Side-chain changes in a nanobody against an Alkalicoccobacillus DUF3006 protein

The target is a DUF3006 domain-containing protein from Alkalicoccobacillus.

Target sequence: MKKAVLDRFEDHDLAVLLIGENEKEYNVSRSILPKEVKEGSHLFVKLENDIVHSVTLDEEATKATENRIHNKMDKLREMKKMKRRSK

Starting nanobody, numbered sequentially along the chain like the target: QVQLVESGGGLVQPRGSLRLSCAASGFTFSLADMSWYRQAPGKEREMVSTISRDGDRTNYSDSVKGRFTISRDNAKNTVYLHMNSLKPEDTAVYYCNALNYPKQPWGQGTQVTVSS

Every structure and binding effect described here is a computational prediction rather than a measurement.

Round 1 pairs R53K in the binder's CDR2 with P102F in CDR3, and the variant is predicted to gain affinity. Position 53 makes no stable contact with either side chain. F102 lies against the target's K24, Y26 and D50, as the proline did, and plausibly offers them more nonpolar surface. Elsewhere, binder Y101 gains a backbone hydrogen bond to target N27 and binder L31 reaches target E48, while binder K103 loses its salt bridge to target E25. Neither mutation can be credited separately, and both enter the working design.

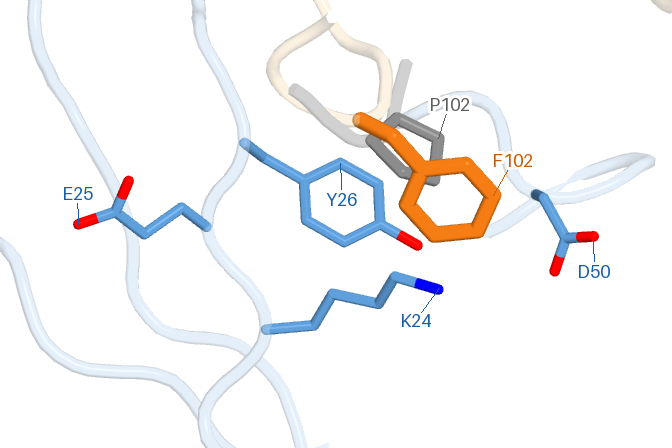
P102F beside target K24, E25, Y26 and D50, with the old side chain in gray, the new one in orange and the target's residues in blue. The close-ups each come from a single predicted structure, whose polar contacts are dashed; the description keeps to bonds found in a majority of the models.

Round 2 tries G55E in CDR2, and the predicted affinity goes down. Neither residue makes a lasting contact with the target, and the only difference at the interface is that binder L31 leaves target E48. Replacing a glycine can strain a loop, but the contacts offer no clear explanation. G55 stays.

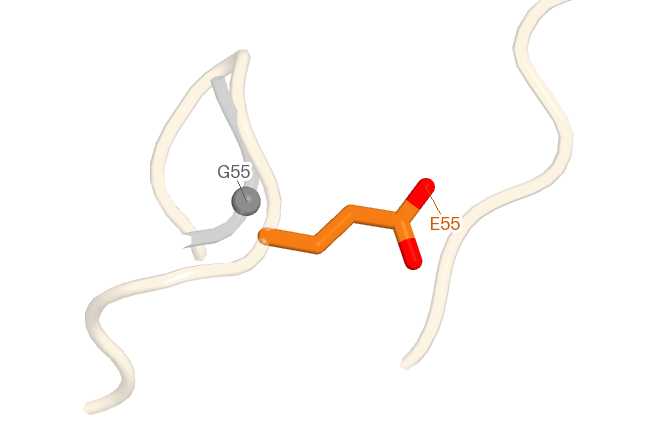
G55E, with no target residue near enough to be drawn.

With L31R in CDR1 and F102N in round 3, the binder is predicted to bind far less tightly. In the working design, L31 rests on the target's E48, N49 and I51, and F102 on K24, Y26 and D50. The variant cannot be placed reliably, so I have no new contacts to compare. Turning both hydrophobic side chains polar may remove too much packing, though their shares of the loss are unknown. Both mutations are dropped.

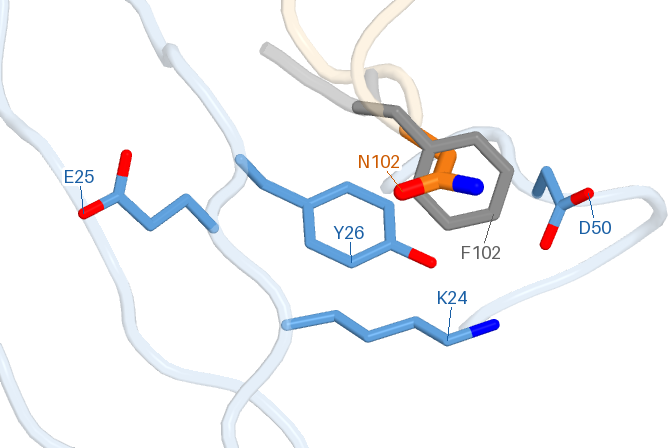
F102N near target K24, E25, Y26 and D50.

Round 4 puts Y101A into CDR3, and this binder is expected to hold the target more loosely. Alanine keeps the backbone hydrogen bond to target N27 and still touches I51, but gives up the tyrosine's contact with D50. Binder F102 picks up a backbone bond to D50, while L31 loses target E48. A methyl group probably covers too little of this surface, and the tyrosine stays.

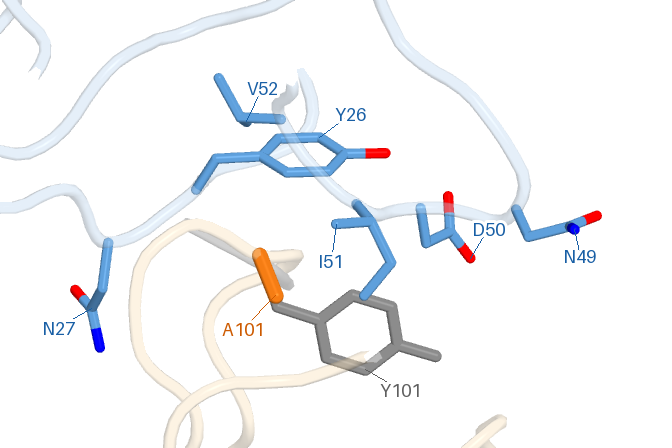
Y101A among target Y26, N27, N49, D50, I51 and V52.

The N97K variant of round 5 is predicted to gain a great deal of affinity. The asparagine, at the base of CDR3, has no steady partner on the target. Lysine packs against target L14 and hydrogen-bonds to N27, both strand residues. Its length seems to suit the gap, supplying a hydrocarbon stem for the leucine and a terminal amine for the polar partner. Binder E44 also gains a hydrogen bond to target H12, and binder K103 settles against target Y26. N97K joins the working design.

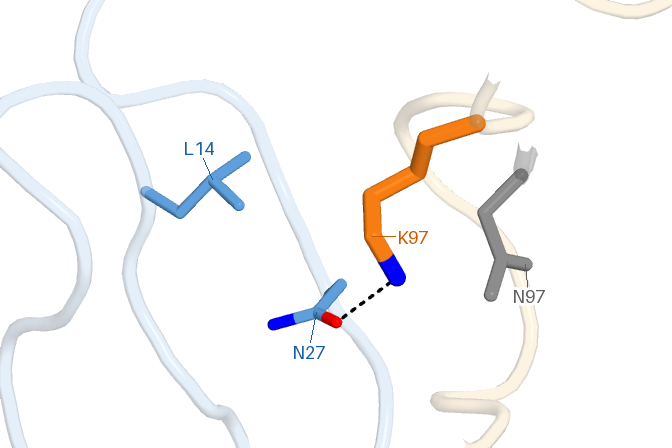
N97K with target L14 and N27.

Round 6 repeats Y101A, now alongside K97, and the computed affinity falls sharply. The backbone bond to target N27 survives, but this time the alanine touches neither D50 nor I51, and binder K97 loses its packing on target L14. My reading is that the side chain at 101 helps seat the whole loop, so removing it also costs contacts a few residues away. Y101 is retained.

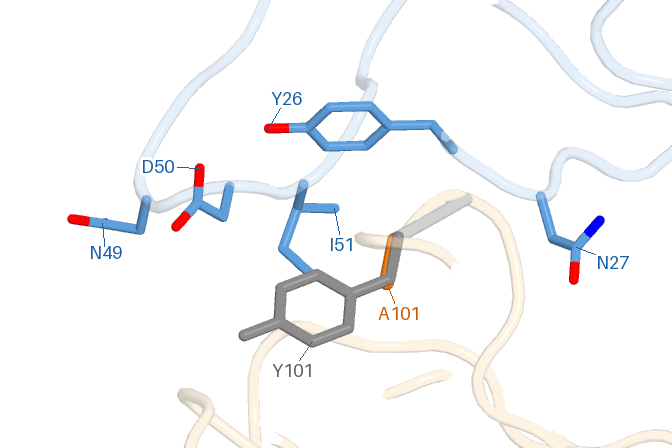
Y101A with target Y26, N27, N49, D50 and I51.

With D33A in round 7, the binder appears in the prediction to bind about as tightly as before. This CDR1 position has no stable contact with the target as either aspartate or alanine, so its charge seems to matter little. The working design keeps D33.

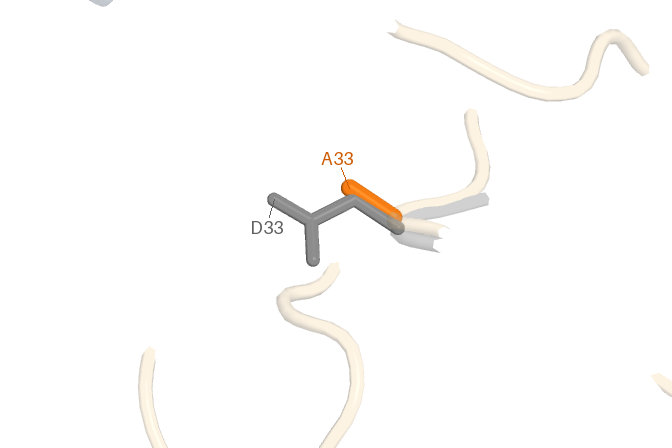
D33A, with no target residue close enough to show.

As for Y101L in round 8, it is predicted to bind much like the working design. Leucine preserves the backbone bond to target N27 and the packing on I51, while letting go of D50. The aromatic ring and its hydroxyl therefore look dispensable, provided a reasonably sized hydrophobic group remains against the isoleucine. With nothing gained, the tyrosine stays.

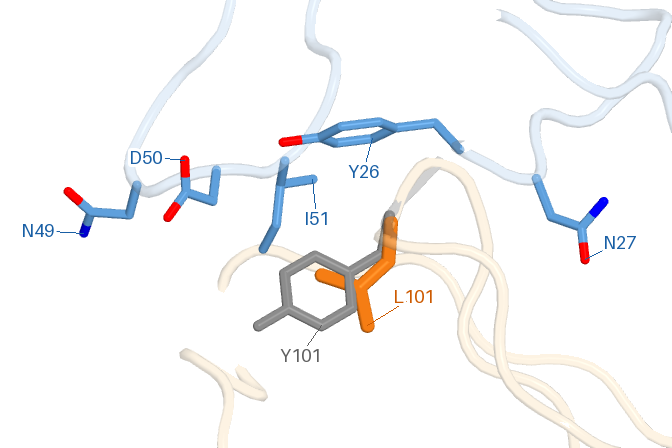
Y101L beside target Y26, N27, N49, D50 and I51.

In round 9, the Y101V variant is expected to keep roughly the same affinity. Valine also holds the N27 backbone bond and the I51 contact without reaching target D50. Binder K97 slips off target L14, while framework Y37 comes to rest on target D13. A compact, branched side chain apparently suffices where alanine does not, but the mutation is not carried forward.

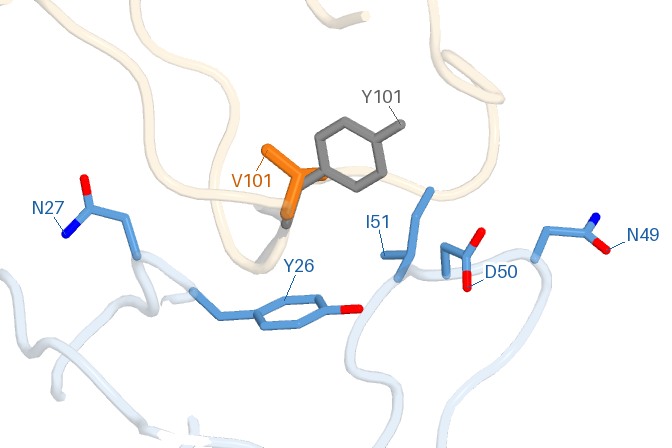
Y101V beside target Y26, N27, N49, D50 and I51.

Round 10 makes F102I, and the predicted affinity goes up. Isoleucine has the same target partners as phenylalanine, namely K24, Y26 and D50, so the difference may lie in fit. Its β-branched shape also favors an extended backbone, which could help a stretch of CDR3 that pairs with a target strand. Binder L31 gains packing on target I51, and binder Y37 on target D13. I102 goes into the working design.

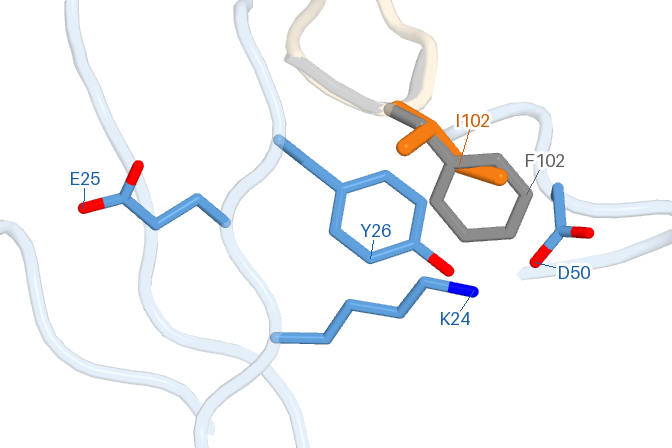
F102I against target K24, E25, Y26 and D50.

With L31Y in round 11, the modelled binder holds the target about as tightly as the working design does. Tyrosine sits on the target's N49 and I51 just as leucine does. There seems to be room for a ring here, but it finds no additional partner, and L31 is kept.

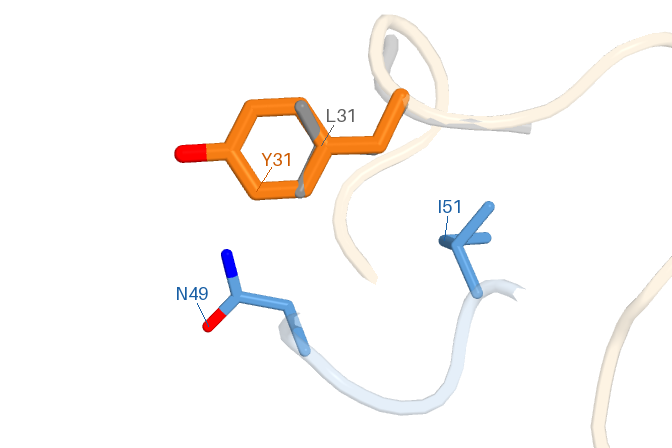
L31Y next to target N49 and I51.

Round 12 brings I102N, which is predicted to loosen binding. Asparagine still lies against target K24 and Y26, and swaps packing on D50 for a hydrogen bond to it. Binder L31 also loses target I51. An amide already makes good hydrogen bonds with water, so the new bond probably fails to repay the loss of hydrophobic surface against the tyrosine ring and the lysine's stem. I102 stays.

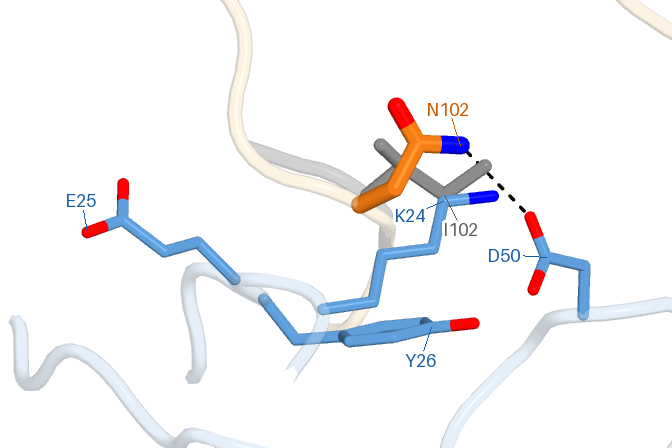
I102N with target K24, E25, Y26 and D50.

The N100F variant of round 13 is predicted to lose much of its affinity. This CDR3 asparagine is closely engaged with the target. Its backbone hydrogen-bonds to N27 and V52, it packs on V28 and V52, and its side chain bonds to the backbone of S29. With phenylalanine, no trustworthy binding pose emerges. The ring cannot replace the amide's hydrogen bond and may well be too large for the site, so N100 remains.

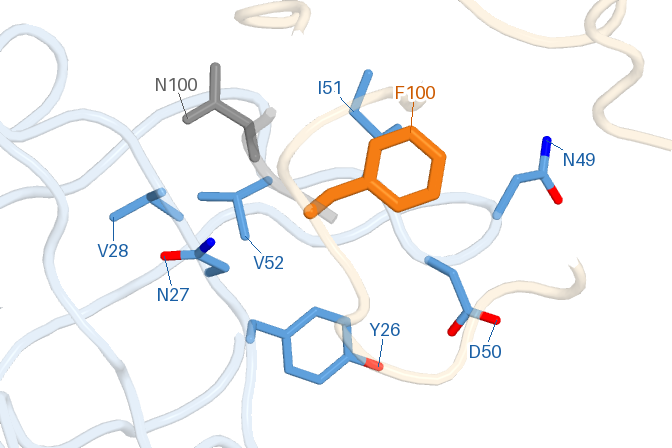
N100F among target Y26, N27, V28, N49, D50, I51 and V52.

Round 14 combines Y101W and I102Y, and the computed affinity drops. Tryptophan keeps the backbone bond to target N27 and the packing on D50 and I51. Y102 keeps target K24, Y26 and D50, adding a hydrogen bond to D50. Binder R45 reaches target D11, while binder L31 loses I51. Adjacent large rings may fit less comfortably, but the contacts do not really explain the loss or assign it to either mutation. Neither is adopted.

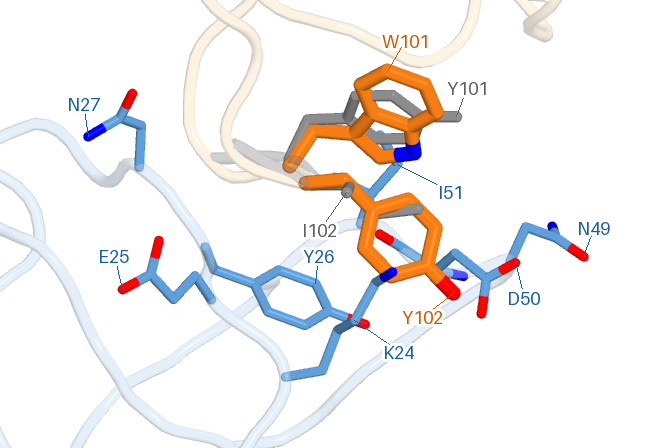
Y101W and I102Y with target K24, E25, Y26, N27, N49, D50 and I51.

With L31Y and I102M in round 15, the binder is predicted to bind less tightly. The partners are unchanged, with Y31 on target N49 and I51, and M102 on K24, Y26 and D50. Since L31Y alone makes little difference on this same design, I suspect the methionine, although it is not tested by itself. A flexible, unbranched chain may cost more to fix in place than isoleucine. The pair is set aside.

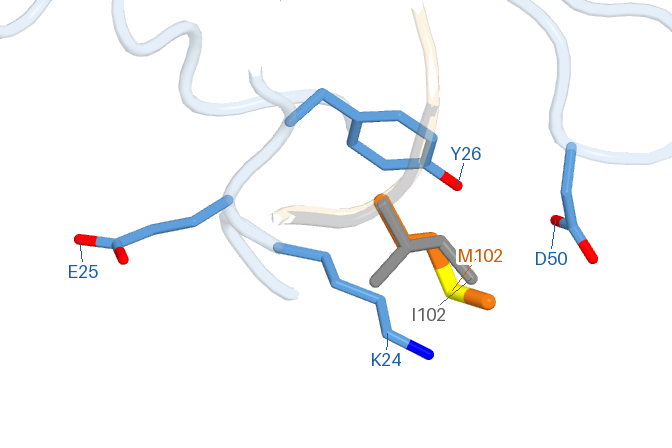
I102M beside target K24, E25, Y26 and D50.

Turning to N100L in round 16, this binder is expected to bind far more loosely. As with phenylalanine, the prediction settles on no dependable pose. Leucine is much nearer asparagine in size and shape, so bulk alone is an unlikely explanation. What both replacements lack is the polar amide, which points to the hydrogen bond with the backbone of target S29 as important. N100 is retained.

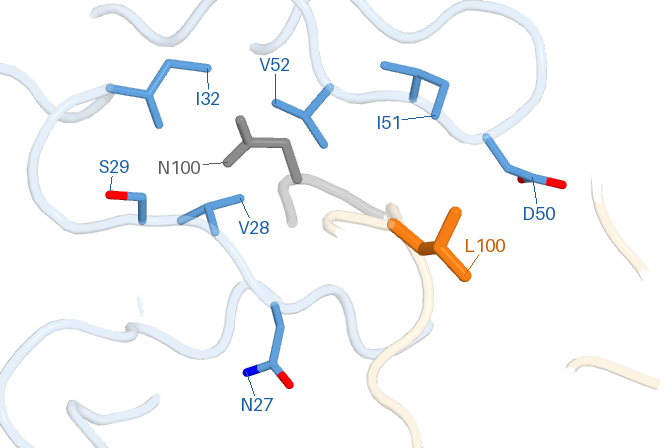
N100L, laid onto the earlier design's pose, with target N27, V28, S29, I32, D50, I51 and V52.

The Y101R variant of round 17 is predicted to lose affinity. Arginine forms a salt bridge with target D50 and keeps both the I51 packing and the N27 backbone bond. However, binder Y37 loses its hydrogen bond and packing with target D13, and binder K97 leaves target L14, packing on N27 instead. The charge pair may come at the price of a small shift in how the nanobody sits. Y101 stays.

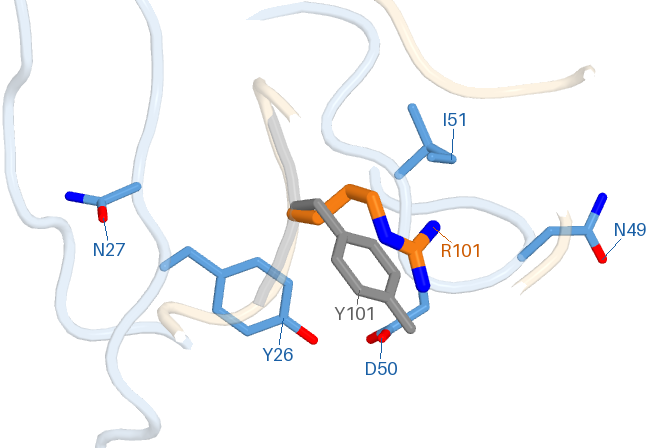
Y101R with target Y26, N27, N49, D50 and I51.

The best design overall is the one from round 10, which differs from the start by R53K, N97K and P102I. It is predicted to bind far better than the starting nanobody, and its interface is modelled with confidence.

Final sequence: QVQLVESGGGLVQPRGSLRLSCAASGFTFSLADMSWYRQAPGKEREMVSTISKDGDRTNYSDSVKGRFTISRDNAKNTVYLHMNSLKPEDTAVYYCKALNYIKQPWGQGTQVTVSS

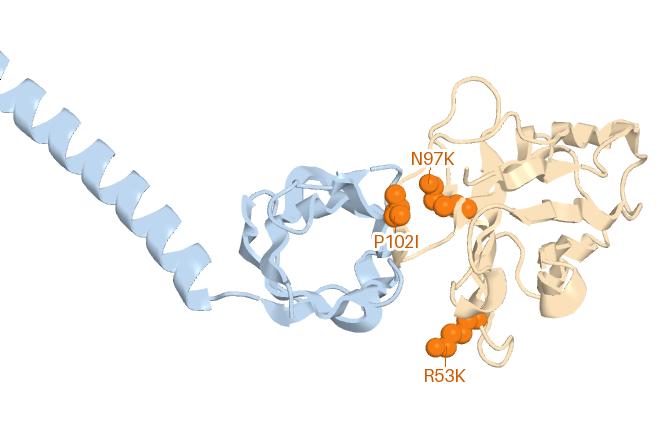
The final complex, with the target in pale blue, the binder in pale orange and the side chains that differ from the start as orange spheres.

What the predictions favor against this target is a CDR3 laid along the strand containing E25 and N27, held by backbone hydrogen bonds from binder residues 100, 101 and 103. Position 100 wants asparagine, whose amide reaches the backbone of target S29. Position 97 benefits greatly from lysine, which spans to target L14 and N27. At 102, isoleucine is the best residue tried against target K24, Y26 and D50. Position 101 is more permissive, accepting tyrosine, leucine or valine over target I51.

Around that core, leucine or tyrosine at binder position 31 covers target N49 and I51. Binder Y37 and W106 pack on target L14, with Y37 also bonding to D13, and binder K103 forms a salt bridge with target E10 despite lying near R8. These three binder residues are never mutated, so their importance rests on the model's contacts alone.

The predictions argue against hydrophobic replacements at 100, alanine at 101 and glutamate at 55. They also discourage trading hydrophobic side chains at 101 or 102 for polar partners of target D50, since every variant that adds a side-chain hydrogen bond or salt bridge to that aspartate is predicted to bind less well.